The target was a RidA family protein from Actinomadura.

Target sequence: MRVTFGNPETVPPPPRPVYSHTALVTAGPLLFVSGQVALDENGNIDAPGDMARQTEVTFGYIEKILAAHGAGFADVVKVQTFLTDMDLLPEYAEARKPFLKDNRPVSTAVEVSRLFHPDALLEVELVAVPGS

Starting binder sequence: SAWLAEYRRRFDRARRAAEIAARIRAGEDMSEYARRAAEELLVLFDRLEPLFEEIARNGGDSDGDARRRFDEVWREFKRIRDLLFQ

Predicted complex (target, then binder):
Amino acid sequence: MRVTFGNPETVPPPPRPVYSHTALVTAGPLLFVSGQVALDENGNIDAPGDMARQTEVTFGYIEKILAAHGAGFADVVKVQTFLTDMDLLPEYAEARKPFLKDNRPVSTAVEVSRLFHPDALLEVELVAVPGS
Amino acid sequence: SAWLAEYRRRFDRARRAAEIAARIRAGEDMSEYARRAAEELLVLFDRLEPLFEEIARNGGDSDGDARRRFDEVWREFKRIRDLLFQ
């Protein structure tokens, strides 16, 4: 087992069982995935204002990127999410569930003043350990 | 107006979050912690709704009392929402 997730008893546990406090990686490989945004091939956001749809597109791109390296969402150890509106966090959280399923990677979500496209509601970057 | 648009935006966000929370509460395999947080969110949404109706009514909230109460409930709503959905 090259990855061990943990929730040290010295701090309060995650309020929901959807992420872990720690991921200890003892062996690679490590796959770093650049932030993905729901841009189509023409540089447009198909669903401006629709967090659920943009999440589906973003995670769909990530799925294809992971597959190109022989990996899936079960191999993901860390997710970092940049939102432009934290009030849409619930819609993001629900839309990502089918991708992450029972995996509990370490996770951060923050609000930023803007992303590089004015209609982008989120950007997601992550780290995976293929074959874990 | 700009200020009314902001309260409408917040209320629309709260309504959508409450709809998701209602599904979590009804879900069969939710943790007790998540179910309690979802219940609390629904209670807070029930408090926001009449306050927003007063804010949005023509000639409503002339003294700003509903907006002040909305702001107080909204702060707690956001805290519980973020705990439930992070």
């Amino acid at each position: 087992m090259r990855v061990t997730f943990g929730n040290p008893e010295t701090v309060p546990p995650p309020p929901r069982p959807v992420y872990s406090h720690t991921a200890l990686v003892t062996a690679g490989p490590l796959l770093f995935v650049s932030g993905q945004v729901a841009l189509d091939e023409n540089g447009n956001i198909d669903a401006p204002g629709d967090m659920a749809r943009q999440t589906e597109v973003t995670f769909g791109y990530i799925e294809k990127i992971l597959a190109a390296h022989g990996a899936g969402f079960a191999d993901v150890v860390k997710v970092q999410t940049f939102l432009t509106d934290m009030d849409l966090l619930p819609e993001y959280a629900e839309a990502r569930k089918p991708f992450l399923k029972d995996n509990r990677p370490v996770s951060t979500a923050v609000e930023v003043s803007r992303l590089f496209h004015p209609d982008a509601l989120l950007e997601v970057e992550l780290v995976a350990v293929p074959g874990s | 107006s700009a200020w009314l648009a902001e309260y409408r935006r917040r209320f629309d966000r709260a309504r959508r979050a409450a709809e998701i929370a209602a599904r979590i509460r009804a879900g069969e395999d939710m943790s007790e912690y998540a179910r309690r947080a979802a219940e609390e969110l629904l209670v807070l949404f029930d408090r926001l709704e009449p306050l927003f109706e007063e804010i949005a009514r023509n000639g409503g909230d002339s003294d700003g009392d509903a907006r002040r109460r909305f702001d107080e409930v909204w702060r707690e709503f956001k805290r519980i929402r973020d705990l439930l959905f992070q």

All structures and binding changes were computed by a model that scored predicted interfaces, and none was measured.

## Mutant 1

Ser31Phe, Leu83Trp and Phe85Pro were combined. Ser31 had grazed target Pro17, Leu83 had grazed target Pro15 and Arg16, and Phe85 had rested against target Leu89, Pro90 and Ala93. Compared with the starting template, they produced much looser predicted binding. No reliable complex emerged. Proline may have disrupted the binder's third helix, although the two bulky additions could also have contributed.

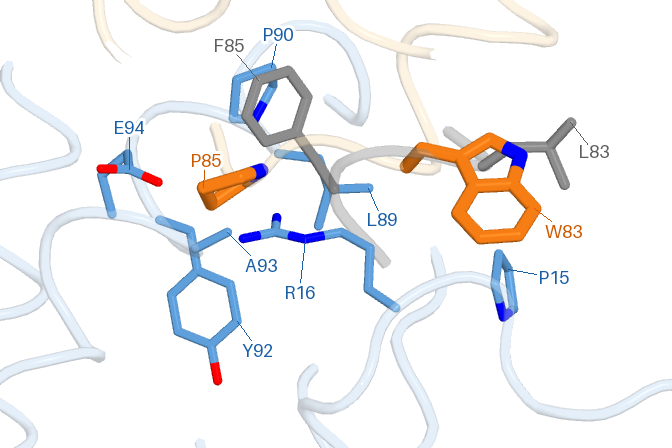
Phe85Pro and Leu83Trp overlaid on the template's pose near target Pro15, Arg16, Leu89 and Pro90, with old side chains gray, new ones orange and target residues blue. Throughout, dashed lines are the polar contacts of just the one model drawn; the text follows the consensus of the predictions, so the two can differ.

## Mutant 2

The binder was modified through Ala17Ile and Phe85Val, at two positions that had packed against target Pro90. Its predicted affinity fell sharply. The mutant could not be placed with confidence, perhaps because valine was too short to cover the hydrophobic patch beneath Phe85.

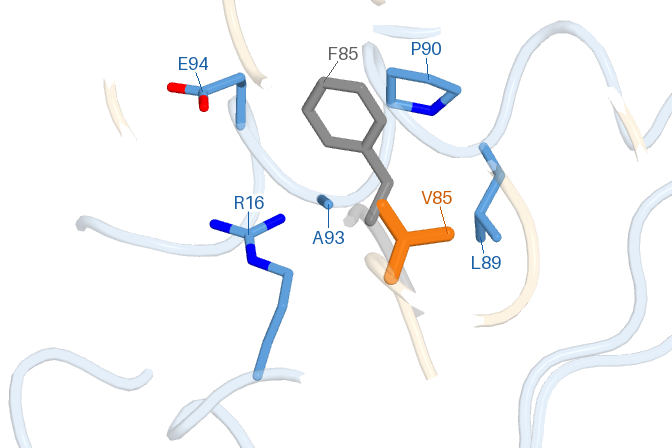
Phe85Val near target Leu89, Pro90 and Ala93.

## Mutant 3

Ser31Ala removed a hydroxyl from a binder loop residue that had skimmed target Pro17. It raised predicted affinity, and the mutant became the template. Ala31 packed against target Pro15 and formed a backbone-to-backbone hydrogen bond with it. Binder Ile24 also met target Arg16, while binder Glu28 gained salt bridges to target Arg16 and Lys97. A small nonpolar side chain probably let the binder settle against this proline-rich target loop.

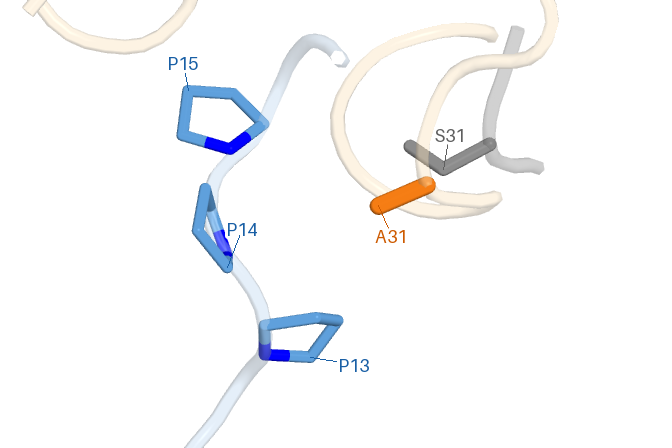
Ser31Ala near target Pro13, Pro14 and Pro15, with the old binder overlaid on the new pose.

## Mutant 4

This mutant carried Ile24Gln, Leu84Tyr and Phe85Ile. All three original residues had touched target Arg16, and Phe85 also Leu89 and Pro90. Predicted binding was greatly diminished. No dependable pose was obtained, so lost nonpolar packing was only a possible explanation.

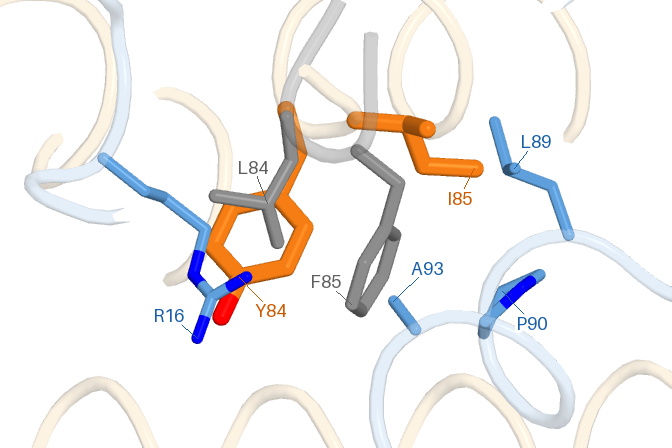
Phe85Ile and Leu84Tyr near target Arg16, Leu89, Pro90 and Ala93.

## Mutant 5

Glu72Ala, at a third-helix position without steady target contact, left an equally good binder in the prediction. Alanine likewise stayed clear of the target, and the template was kept.

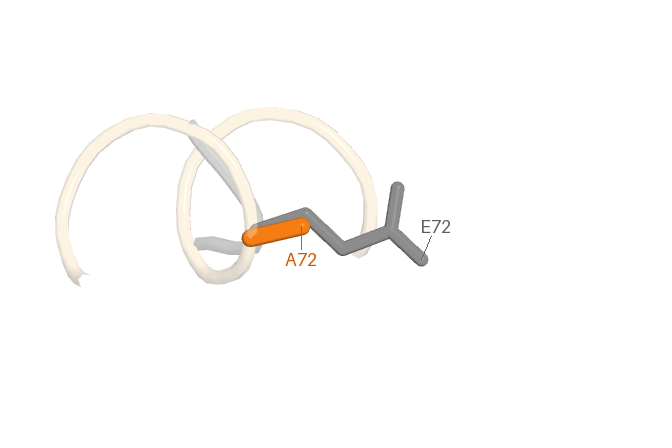
Glu72Ala, with no target residue close enough to show.

## Mutant 6

Arg81His replaced a residue that had packed against target Asp87 and Pro90 and formed a salt bridge with Asp87. Against the template, it was predicted to lose by a wide margin. Histidine retained the packing and hydrogen-bonded to the Asp87 backbone, but the salt bridge vanished, as did contacts of binder Ala17 with target Pro90 and binder Phe85 with target Arg16. A shorter, mostly neutral side chain apparently could not substitute for arginine.

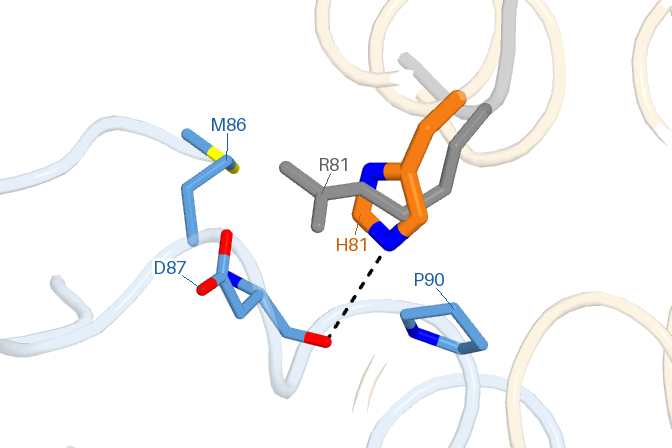
Arg81His near target Met86, Asp87 and Pro90.

## Mutant 7

Ala5Arg and Ala21Met, at first-helix positions lacking steady target contact, produced tighter predicted binding than the template, and both were carried forward. Arg5 made no lasting contact, while Met21 brushed target Arg16. Binder Leu84 exchanged packing on that arginine for a backbone hydrogen bond. Binder Glu28 no longer lay near the like-charged target Glu94, although binder Ile20 lost target Glu91. Reduced repulsion may have helped, but neither replacement was tested alone.

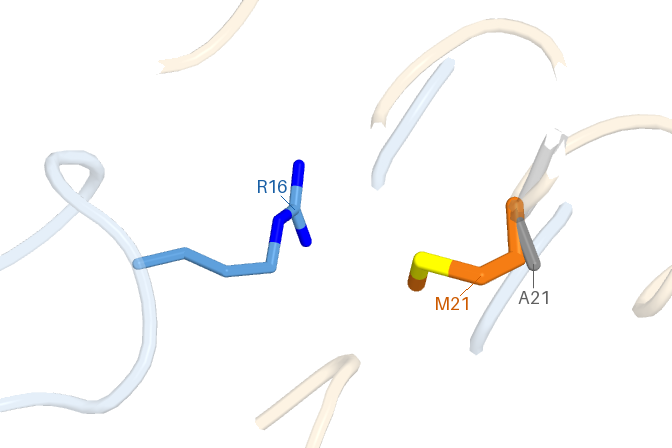
Ala21Met near target Arg16.

## Mutant 8

Arg9Phe, Ala17Gly and Tyr33Phe were introduced together. Arg9 had formed salt bridges with target Asp85 and Asp87, and Ala17 had contacted target Pro90. Tyr33 had lain against target Pro13 and Pro15, hydrogen-bonding to the Pro13 backbone. Predicted affinity fell steeply. Phe9 made no steady contact, Gly17 scarcely reached Pro90, and Phe33 kept the packing without the hydrogen bond. The lost polar interactions probably mattered, and glycine may also have weakened the helix.

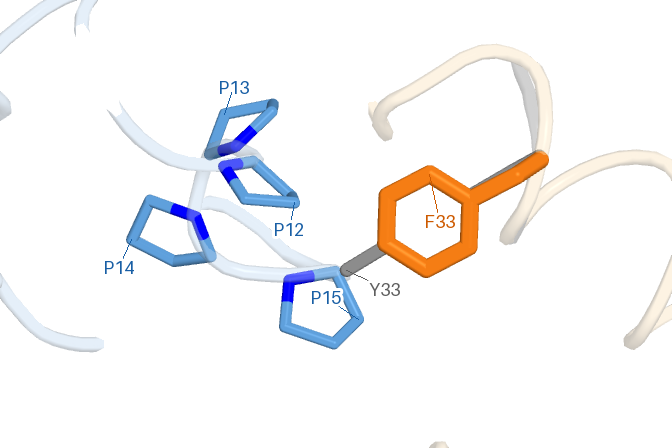
Tyr33Phe near target Pro12 through Pro15.

## Mutant 9

Ala34Gly, Asp46Arg and Asp82Asn were combined. Ala34 had packed against target Pro15 and Asp82 against target Met86, while Asp46 had no steady partner. The set raised predicted affinity and became the template. Gly34 only grazed Pro15, Arg46 remained unengaged, and Asn82 stayed on Met86. Binder Leu83 gained packing on target Pro15, and binder Met21 and Leu84 on target Arg16. Binder Ile24 loosened from Arg16, and binder Glu28 lost target Lys97. Removing two negative charges may have suited the target's nearby acidic patch, though no single replacement could be credited.

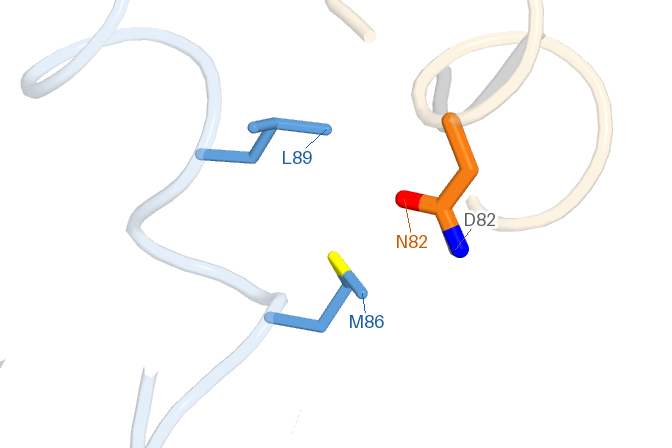
Asp82Asn near target Met86 and Leu89.

## Mutant 10

This mutant carried Arg13Ala and Ile24Glu. Arg13 had packed against target Asp87 and Leu88, and Ile24 had lightly touched target Arg16 and Lys97. Predicted binding was diminished. Ala13 hardly reached Asp87. Glu24 formed salt bridges with Arg16 and Lys97 but also approached target Glu94, while binder Glu28 lost its bridge to Arg16. Repulsion and lost packing may have outweighed the new ion pairs.

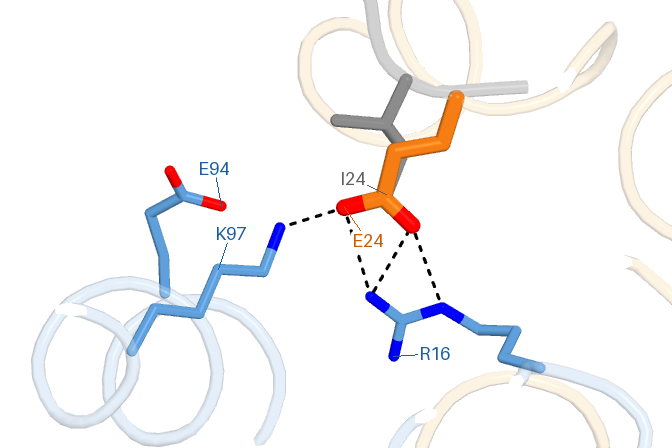
Ile24Glu near target Arg16, Glu94 and Lys97.

## Mutant 11

Phe85Asp replaced the ring lying on target Leu89, Pro90 and Ala93. It left a much weaker predicted binder. Aspartate still touched Leu89 and Pro90 and gained a salt bridge with target Arg16, but lost Ala93. Binder Arg81 also lost a hydrogen bond to the target Met86 backbone. This isolated replacement suggested that the patch needed a large nonpolar side chain, consistent with the earlier mutants containing proline, valine or isoleucine here.

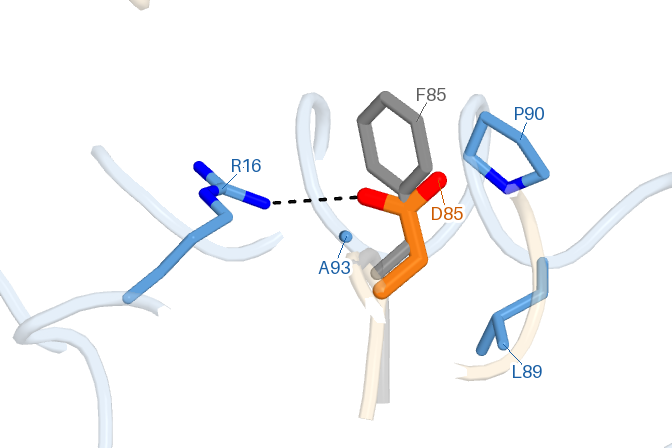
Phe85Asp near target Arg16, Leu89, Pro90 and Ala93.

## Mutant 12

Ala17Ile and Ile24Val altered residues that had rested on target Pro90 and skimmed target Arg16 and Lys97, respectively. The pair was predicted to lose against the template. Ile17 kept Pro90 and Val24 packed on Arg16, but binder Arg9 lost both salt bridges and binder Arg13 lost target Leu88. Extra bulk at position 17 may have pushed the first helix away.

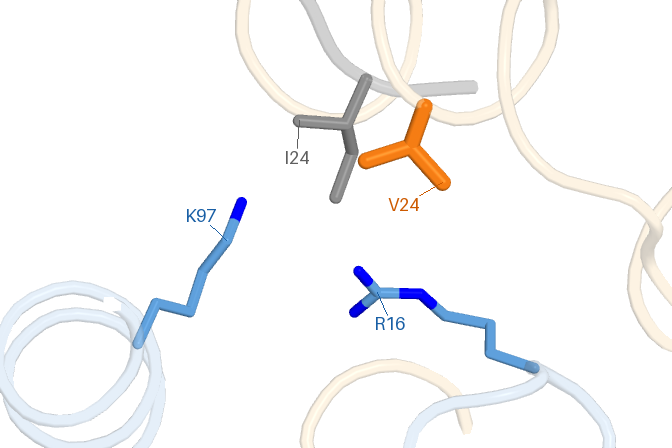
Ile24Val near target Arg16 and Lys97.

## Mutant 13

Val43Ala and Arg47Gln, at second-helix positions without steady target contact, produced predicted binding equivalent to the template's. Neither new residue engaged the target, and neither was retained.

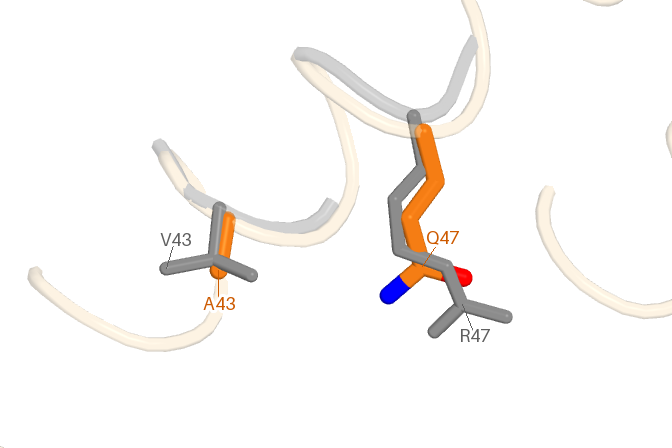
Val43Ala and Arg47Gln, with no target residue close enough to show.

## Mutant 14

The binder was modified through Phe52Tyr and Asp63Ser, again at positions with no lasting target contact. Its predicted affinity held steady. Both stayed outside the interface, and the template was unchanged.

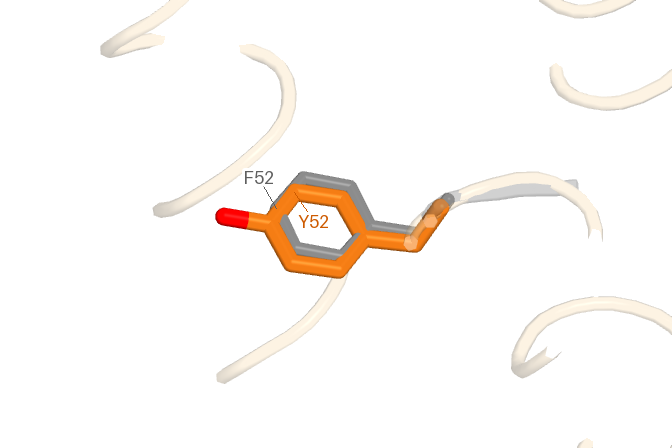
Phe52Tyr, with no target residue close enough to show.

## Mutant 15

Asp29Pro and Met30Trp changed the binder loop, where Asp29 had grazed target Pro17 and Met30 had packed against target Arg16. They lowered predicted affinity. Both contacts persisted, but binder Met21 and Leu84 no longer packed on Arg16. A stiffer, bulkier loop may have displaced these neighbors.

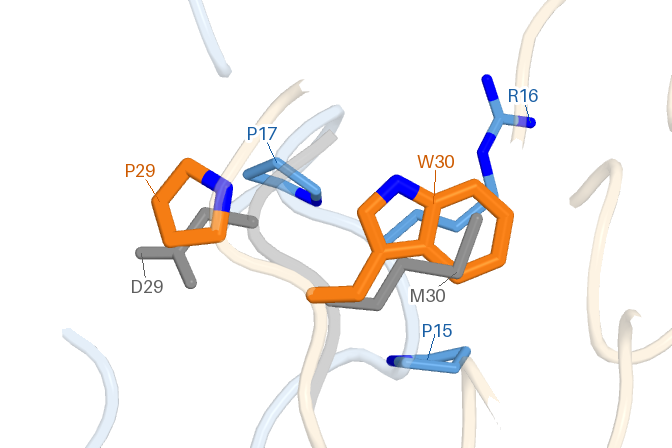
Met30Trp and Asp29Pro near target Pro15, Arg16 and Pro17.

## Mutant 16

This mutant carried Glu28Asp, Leu83Ile and Gln86Met. Glu28 had paired with target Arg16 and touched Pro17, Leu83 had rested on target Pro15, and Gln86 had brushed target Val18, Tyr19, Leu89 and Arg96. Predicted binding was diminished. Asp28 kept the salt bridge but lost Pro17, Ile83 stayed on Pro15, and Met86 made only glancing contacts. Binder Met21 left target Arg16 as binder Ile24 moved onto it. These small shifts did not clearly explain the outcome.

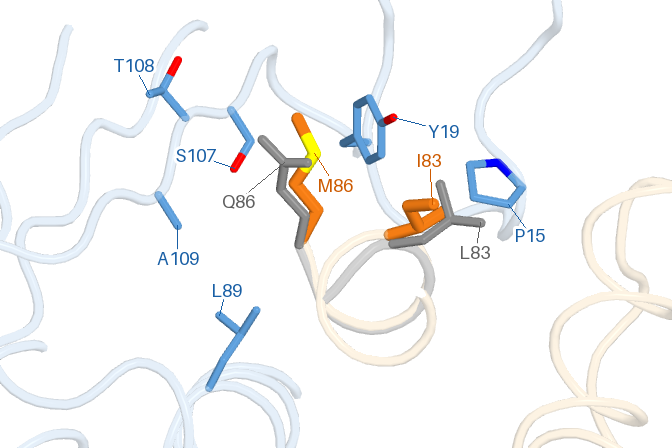
Gln86Met and Leu83Ile near target Pro15, Tyr19, Leu89 and Ser107.

## Mutant 17

Leu83Met replaced a residue packed against target Pro15 and left an equally good predicted binder. Methionine touched Pro15 only lightly, while binder Tyr33 gained target Pro12. The position seemed to tolerate a flexible nonpolar substitute, but the template was kept.

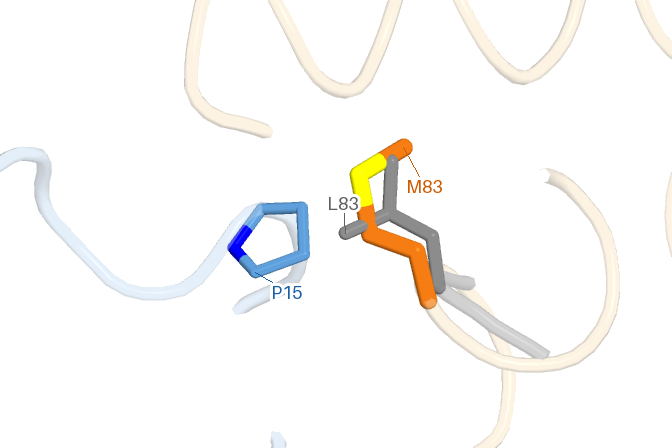
Leu83Met near target Pro15.

## Mutant 18

Ala17Tyr, Glu28Asp and Asn82Met were combined. Ala17 had contacted target Pro90, Glu28 target Arg16 and Pro17, and Asn82 target Met86. The mutant was predicted to lose heavily against the template. No credible pose was found. Tyrosine may have been too large to fit against Pro90, although its effect was not isolated.

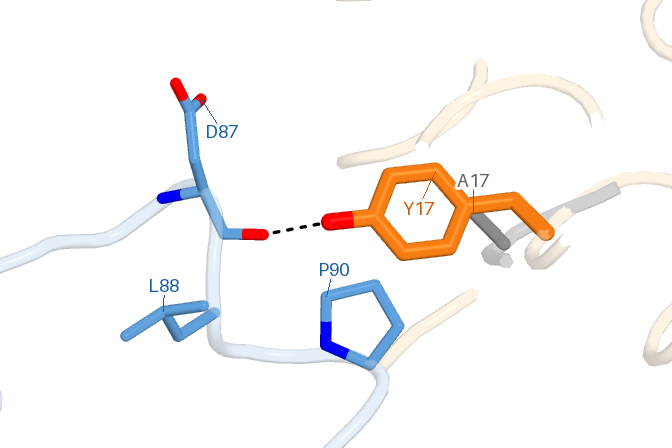
Ala17Tyr near target Asp87, Leu88 and Pro90.

## Mutant 19

Arg81Asn replaced the arginine that had formed a salt bridge with target Asp87, hydrogen-bonded to the target Met86 backbone and packed against Asp87 and Pro90. Compared with the template, it produced much looser predicted binding. Asparagine kept only Pro90. New bonds from binder Arg13 to target Asp85 and from the binder Gln86 backbone to target Arg96 did not compensate. As with histidine, the position appeared to need arginine's reach and charge.

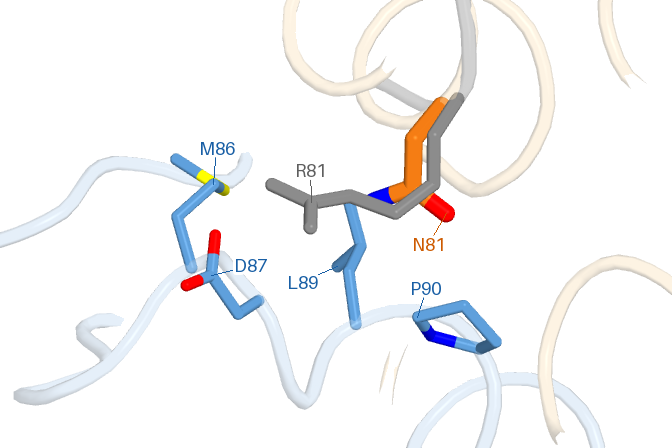
Arg81Asn near target Met86, Asp87 and Pro90.

## Final design

Mutant 9 was the best overall, carrying Ala5Arg, Ala21Met, Ser31Ala, Ala34Gly, Asp46Arg and Asp82Asn. Its interface was modelled with confidence, and its predicted binding was far stronger than that of the starting design.

Final binder sequence: SAWLREYRRRFDRARRAAEIMARIRAGEDMAEYGRRAAEELLVLFRRLEPLFEEIARNGGDSDGDARRRFDEVWREFKRIRNLLFQ

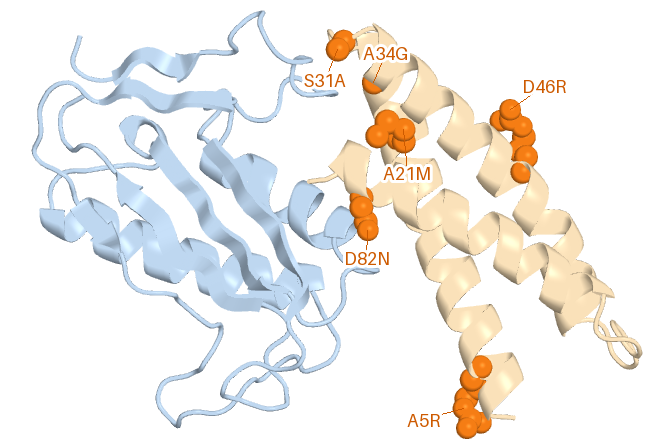
The final complex, with the target pale blue, the binder pale orange and side chains that differ from the start as orange spheres.

The predictions favored a binder that combined charge pairing with close nonpolar packing. Single replacements gave the clearest support to three binder residues: a long, positive Arg81 at target Asp87, an aromatic Phe85 over target Leu89, Pro90 and Ala93, and a small Ala31 against target Pro15.

Combined replacements suggested keeping binder Arg9 and Arg13 at target Asp85, Asp87 and Leu88, alanine at binder position 17 against target Pro90, and binder Tyr33 with its hydrogen bond to the target Pro13 backbone. Target Arg16 was best accommodated by binder Glu28 together with nonpolar Met21, Met30 and Leu84.

The predictions disfavored shortening Arg81 or making position 85 smaller or charged. Less certainly, they disfavored bulk at position 17, a stiffer and bulkier loop at positions 29 and 30, and an acidic residue at position 24 near target Glu94. Mutants that changed only noncontacting positions mostly made no predicted difference, and added salt bridges did not make up for lost packing.